# Mutations at the interface of a nanobody with UPF0758 protein CT0611

A lone tryptophan marks the site considered here on UPF0758 protein CT0611 from *Chlorobaculum tepidum*. It lies on a strand near the C-terminus, just ahead of a loop bearing arginine, aspartate and histidine. A basic stretch near the N-terminus forms another part of the site.

Target sequence: MNLKVKGARDVFEYMKGRIPDETKEHLFVLFLSTKNQILRHETITIGTLTASLIHPREIFKAAIRESAHSIILVHNHPSGDVQPSNADKQVTSILKKAGDLLQIELLDHVIVGNNDWFSFRDHALL

Starting nanobody (VHH) sequence: QVQLQESGGGLVQPGSSLRLSCAASGFTFSDEPMHWVRQAPGKGPEWVSAINPSGSYTYYATSVKGRFSISRDNPSKTLYLQMNSLRPEDSAVYYCAKKFEYDSGTISRGQGTQVTVSS

Predicted complex (target, then binder):
């Protein structure tokens, strides 16, 4: 069964129970169908996020293999504070540019905390 | 159906204050982060401020930080923006917004309220 996401709250709800170790920062990618159904997710990194750890080639290779129409980035902040860091913004910019060139849209980047989320799209950062 | 109704705009002089209100209905207001965005003529939308569901965390664009204050009253389903020390560059239509809709590629927002700052 494929969960449909209509907005960032649905992404937050999807990630409940799917973060293996909430004391560590994880970056995930969600691969979406043309109907915004989650095809699957994949862990990209574990640990402090830096732009140098992001490999667009590998992310979009996976997106093409999944026949994804679009992608969503998700990561957690173990602190529960959902404000984006500079690294979060840099990673988002890199993957947005790559997605625009490949026509596999970066639809959103959602930071998840304890009971909160932050959507880059909701804040006009995408 | 989501409904958002902005009010409180007007024509004011530089340095003045205004308080914008947004009445919300058609969704569980207390479960949603809320936002203010603005759009000046001939420009794209500019995010202004956000507040988490409980109201305990607030966020501001650099251009308004220290001058604007976002708040919410969950029992009355109302979002507020207190705008102090208004400048001509703050002139815009101000919208309250609930979320970016992935299916439509749009933000749920009201019709907006006009703020004009001129001497």

All structures and binding effects described here are computed, and none is measured. Numbering runs sequentially along each chain and follows no antibody convention.

In the starting binder, Asp31 and Pro33 of CDR1 meet target Arg9 and Trp117 respectively, while binder His35, Trp47 and Ala50 gather around target His123. In CDR3, Phe100 rests against target Arg121, Tyr102 lies along the target's N-terminal stretch, and Asp103 pairs with target Lys4. Each mutant is built on, and compared with, the best design so far, called the incumbent.

## 1. Phe100Trp + Asp103Glu

With Phe100Trp + Asp103Glu in CDR3, the binder is predicted to bind more loosely. In the incumbent, Phe100 lies against target Arg121 and makes a backbone hydrogen bond to target Asp122, while Asp103 forms a salt bridge with target Lys4 and a hydrogen bond with target Asn36. Both mutations preserve chemical character but add size. The mutant has no reliable modelled pose, so contacts cannot explain the loss or assign it to either mutation. The starting design stays.

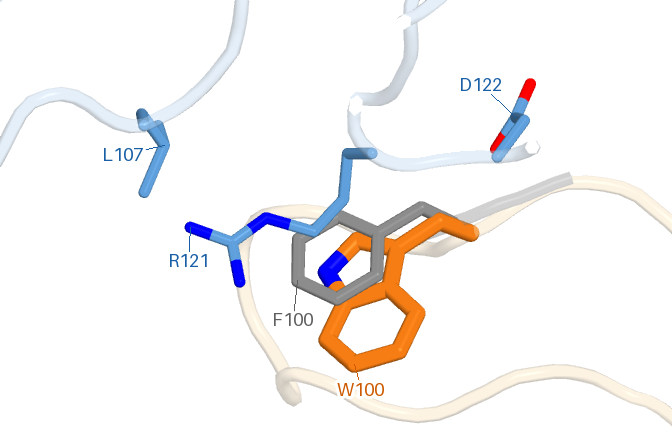
Phe100Trp beside target Leu107, Arg121 and Asp122, with the old side chain in gray, the new one in orange and target residues in blue. Here and below, any dashes link polar atoms that lie close in one sampled model; the text goes by what most predictions agree on, which may be fewer bonds.

## 2. Pro33Ile + Phe100Met

For Pro33Ile + Phe100Met, binding is expected to fall. The CDR1 proline that touches target Trp117 becomes a branched residue, and the CDR3 ring against target Arg121 becomes a flexible chain. Hydrophobicity alone may not suffice at these positions, but the mutant cannot be placed with confidence and the two effects are inseparable. Neither mutation is kept.

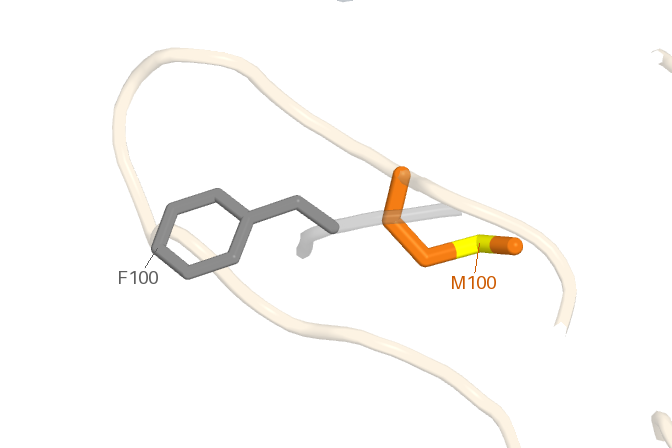
Phe100Met, with the old binder laid onto the new pose and no target residue near enough to draw.

## 3. Phe100His + Tyr102Asp

With Phe100His + Tyr102Asp, the modelled grip on the target is far worse. Binder Tyr102 ordinarily nestles among target Val5, Lys6, Gly7, Val11, Ile72, Leu107 and Asp108, hydrogen bonding to Asp108 and to the backbone of Lys6 and Ala8. An aspartate would fill little of this space and bring negative charge toward target Asp108. That is a plausible cause, although position 100 also changes and no dependable pose emerges. The incumbent is unchanged.

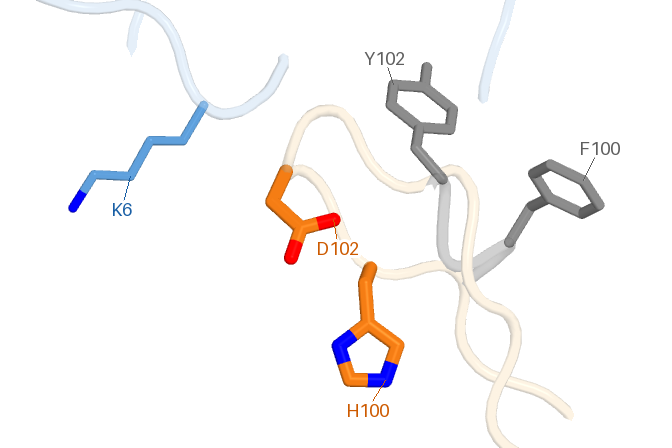
Tyr102Asp and Phe100His with target Lys6, the old binder laid onto the new pose.

## 4. Pro33His + Lys99Glu + Phe100Trp

If Pro33His + Lys99Glu + Phe100Trp is applied, predicted binding goes up. In CDR1, His33 retains the contact with target Trp117 and adds hydrogen bonds to its backbone and to target Asp116. In CDR3, Lys99 only grazes target Asp122, whereas Glu99 lies against target Gly7 and hydrogen bonds to the backbone of Ala8 and Arg9. Backbone amides at the start of a helix suit a carboxylate, which may offset the like charge of target Asp122 nearby.

Binder Trp100 repeats the contacts of the phenylalanine, and binder His35 loses touch with target His123. No single mutation can take the credit, and all three pass into the new incumbent.

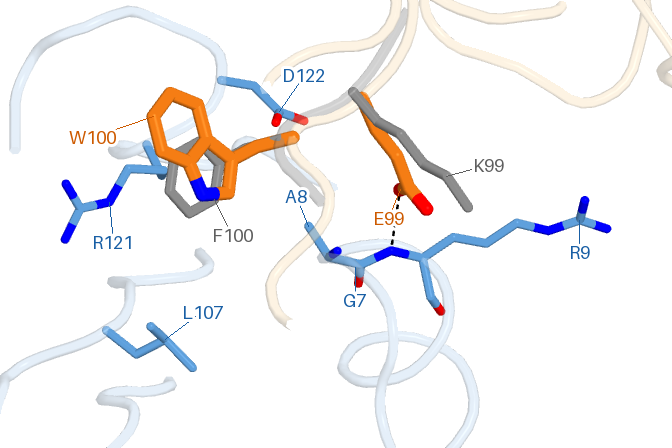
Phe100Trp and Lys99Glu with target Gly7, Ala8, Arg9, Leu107, Arg121 and Asp122.

## 5. Tyr102Leu

The computed verdict on Tyr102Leu is strongly unfavorable. Leucine is hydrophobic, but it lacks both the ring that lies among target Val5, Gly7, Ile72 and Leu107 and the hydroxyl able to bond with target Asp108. No trustworthy pose shows which loss matters more, yet this single mutation isolates the importance of the CDR3 tyrosine, which is retained.

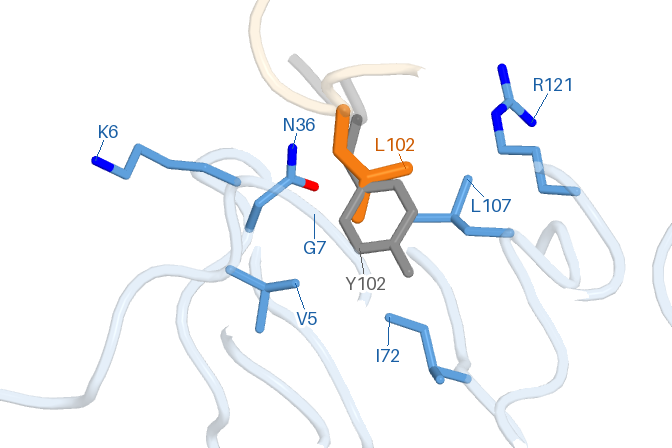
Tyr102Leu among target Val5, Lys6, Gly7, Asn36, Ile72, Leu107 and Arg121.

## 6. Ile107Ala

Ile107Ala yields a binder predicted to hold the target more loosely. Neither residue at this CDR3 position makes steady contact with the target. Elsewhere, binder Glu32 loses a salt bridge to target Arg9, His33 its bond to the target Trp117 backbone, and Glu99 its contact with target Gly7, although binder His35, Tyr57 and Tyr59 gain packing. The effect seems indirect, perhaps because a larger side chain supports the loop. The mutation is dropped.

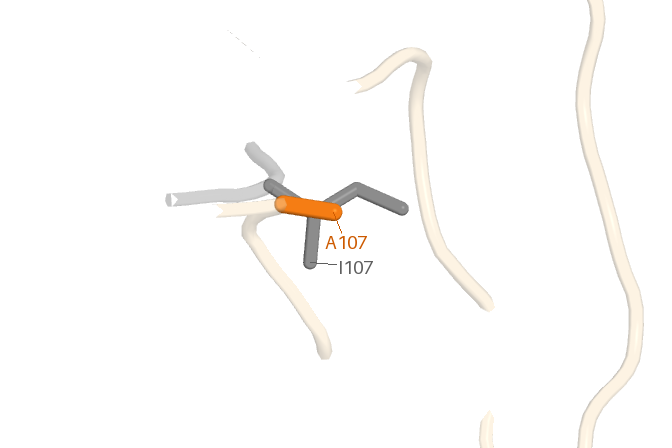
Ile107Ala, with no target residue close enough to show.

## 7. His33Ala + Trp100Phe

For His33Ala + Trp100Phe, the model expects binding to fall steeply. Alanine cannot supply the side-chain hydrogen bonds that binder His33 makes to target Asp116 and Trp117, and phenylalanine offers target Arg121 a smaller ring. Either loss could contribute, and the mutant's placement is too uncertain to distinguish them. The incumbent stands.

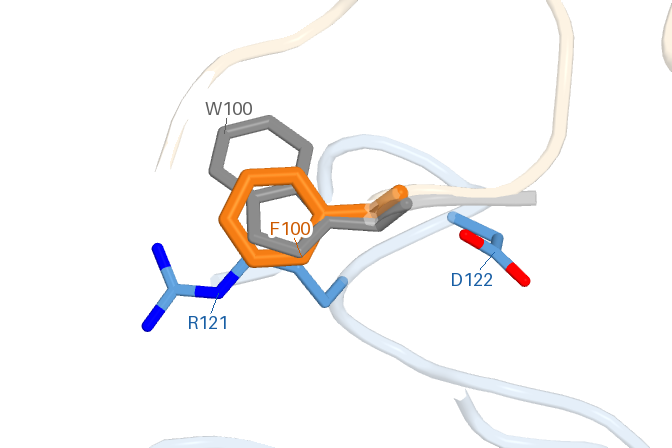
Trp100Phe beside target Arg121 and Asp122.

## 8. Ile107Tyr

With Ile107Tyr, the binder is predicted to grip the target far better. Where isoleucine has no lasting contact, tyrosine reaches target Asp122, lying against it and hydrogen bonding to its backbone. Binder Trp100 now also touches that aspartate, His35 regains target His123, and Tyr59 bonds to target Gln83, while Asp31 loses a salt bridge to target Arg9.

Taken with the alanine result, this suggests that bulk is useful here and that a long side chain with a polar tip can also secure the target loop. This mutant becomes the incumbent.

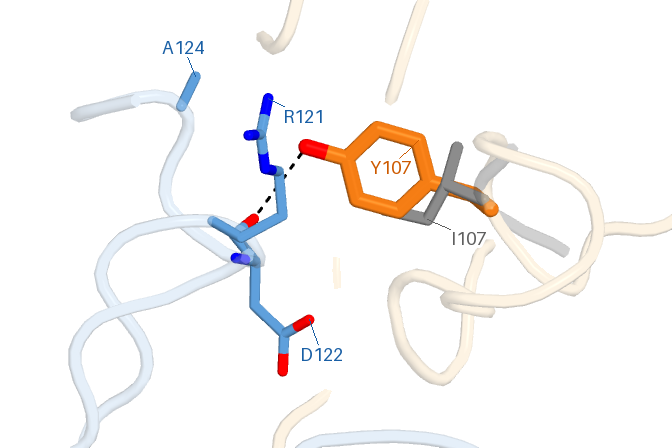
Ile107Tyr with target Arg121, Asp122 and Ala124.

## 9. Ala50Thr

If Ala50Thr is introduced into CDR2, computed binding goes down. Threonine presses against target His123, which alanine only brushes, but binder His35 loses both its contact with that histidine and its bond to the target Asp122 backbone. Binder Asn52 gains a bond to target Asp116, and Asp31 trades a backbone bond to target Arg9 for a salt bridge. The branched side chain may crowd its neighbor out of a useful position. Ala50 stays.

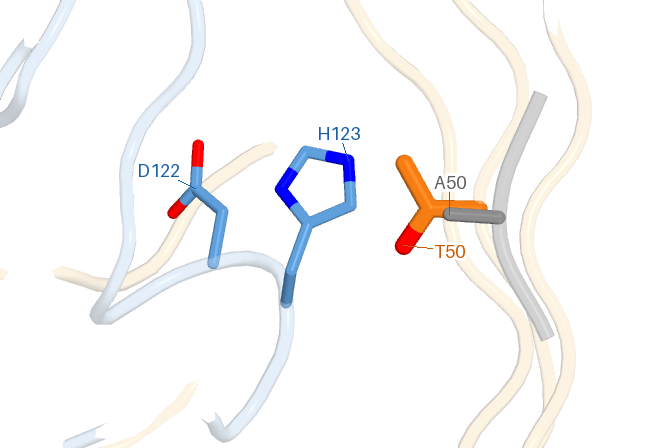
Ala50Thr beside target Asp122 and His123.

## 10. Glu101Trp

The predicted effect of Glu101Trp is neutral. This CDR3 glutamate scarcely reaches target Lys6, whereas tryptophan lies against it. The added packing may merely replace a weak attraction between opposite charges, or the position may matter little. The incumbent keeps Glu101.

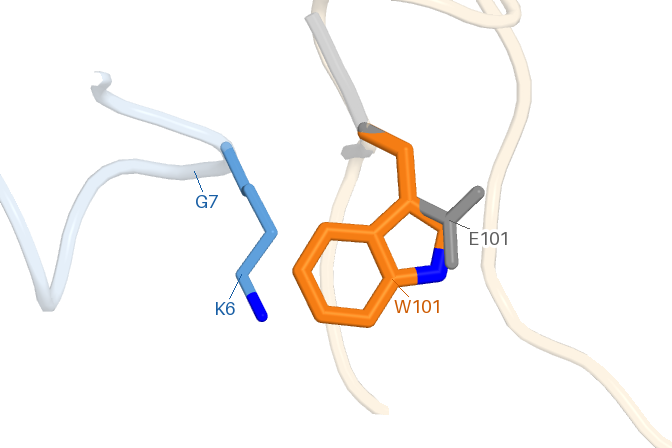
Glu101Trp beside target Lys6 and Gly7.

## 11. Pro53Asn

Pro53Asn gives slightly tighter modelled binding. The CDR2 proline skims target Asp116, and asparagine makes similarly faint contact with target Asn115, Asp116 and Trp117. Elsewhere, framework Trp47 gains a bond to the target Asp122 backbone and binder Ala50 settles against target His123. Binder Asp31 exchanges its backbone bond to target Arg9 for a salt bridge, while His33 loses its bond to the target Trp117 backbone.

The local contacts do not explain the small gain, which may reflect a less constrained loop. Asn53 is carried forward.

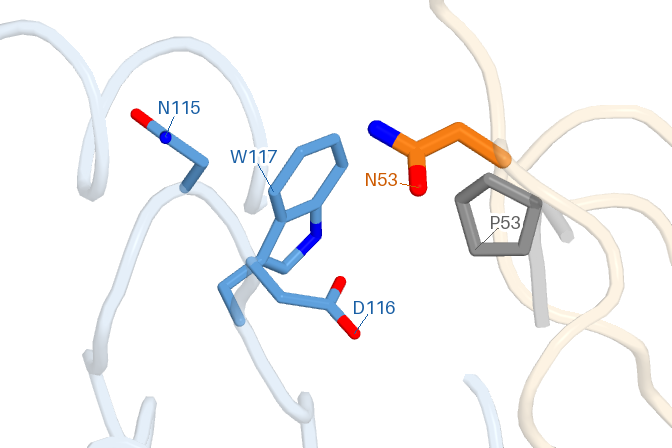
Pro53Asn near target Asn115, Asp116 and Trp117.

## 12. Glu32Tyr + Asp103Thr

For Glu32Tyr + Asp103Thr, binding is expected to hold. In CDR1, tyrosine replaces a salt bridge to target Arg9 with packing. In CDR3, threonine gives up the salt bridge to target Lys4 but still bonds to target Asn36. Other contacts shift in both directions. The two salt bridges appear replaceable in this combination, though one mutation could be masking the other. Neither is adopted.

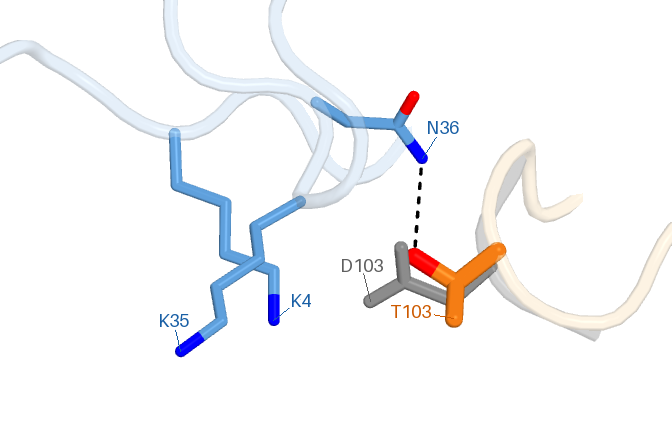
Asp103Thr with target Lys4, Lys35 and Asn36.

## 13. Trp100Lys

With Trp100Lys, the predicted grip is worse. Lysine preserves this CDR3 position's contact with target Arg121 and its backbone bond to target Asp122, but sets a positive charge beside the arginine. Packing against that aspartate is lost, both here and at binder Tyr107. Repulsion and the missing ring probably outweigh the contacts gained by binder Asn52, Glu99 and Tyr102. Trp100 remains.

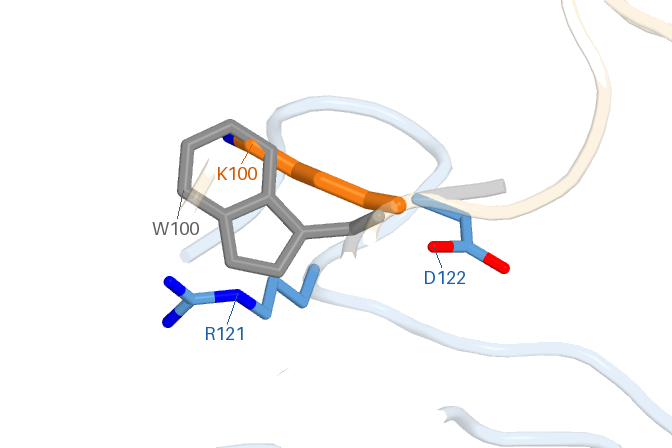
Trp100Lys beside target Arg121 and Asp122.

## 14. Tyr102Gly

If Tyr102Gly is applied, modelled binding drops sharply. Glycine could in principle keep the main-chain bond to target Lys6, but it removes the whole side chain that reaches target Ile72, Leu107 and Asp108, and it may loosen CDR3. No convincing pose results. As with leucine and aspartate, the likely cause is the loss of a fitted ring and its hydroxyl. The incumbent is retained.

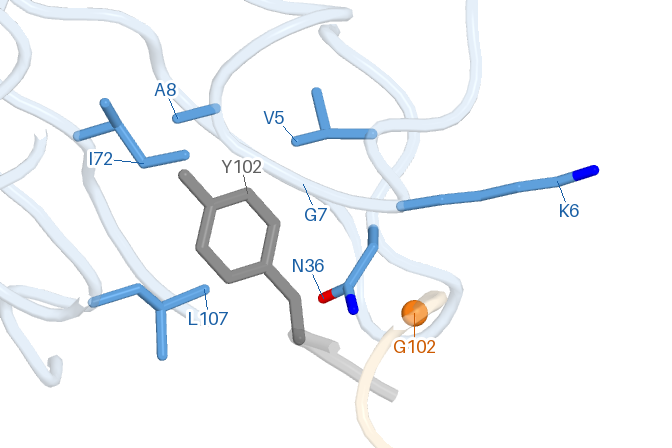
Tyr102Gly among target Val5, Lys6, Gly7, Ala8, Asn36, Ile72 and Leu107.

## The best design and the preferences of the site

The highest-ranked design is mutant 11, which carries Pro33His + Pro53Asn + Lys99Glu + Phe100Trp + Ile107Tyr. It is predicted to bind far better than the start, and its interface is modelled with confidence.

Final sequence: QVQLQESGGGLVQPGSSLRLSCAASGFTFSDEHMHWVRQAPGKGPEWVSAINNSGSYTYYATSVKGRFSISRDNPSKTLYLQMNSLRPEDSAVYYCAKEWEYDSGTYSRGQGTQVTVSS

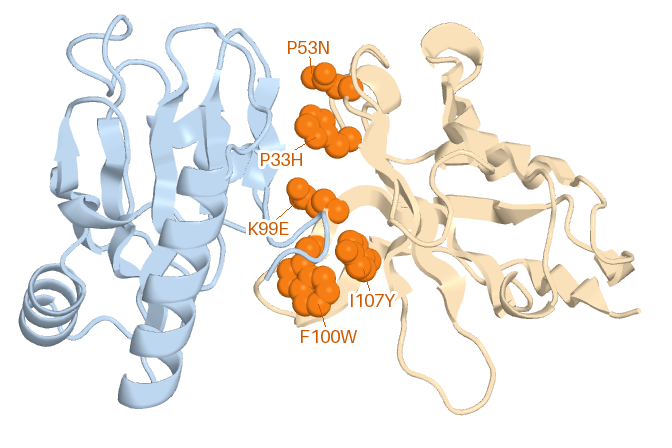
The whole final complex, with the target in pale blue, the binder in pale orange and side chains that differ from the start as orange spheres.

The predictions favor an interface carried by aromatic residues in CDR3. Binder Tyr102 fits between the target's N-terminal stretch and its Ile72, Leu107 and Asp108, while binder Trp100 and Tyr107 hold the target loop at Arg121 and Asp122. They also favor binder His33 against target Asp116 and Trp117, and Glu99 near target Gly7, although the evidence for these two comes only from combined mutations. Asparagine at binder position 53 is slightly preferred to proline, and positions 32, 101 and 103 tolerate some change.

The predictions disfavor replacing binder Tyr102, placing positive charge at position 100, shrinking position 107 to alanine and enlarging Ala50 to threonine. Added contact alone does not ensure a computed gain: the site appears to reward rings that both pack and hydrogen bond without displacing their neighbors.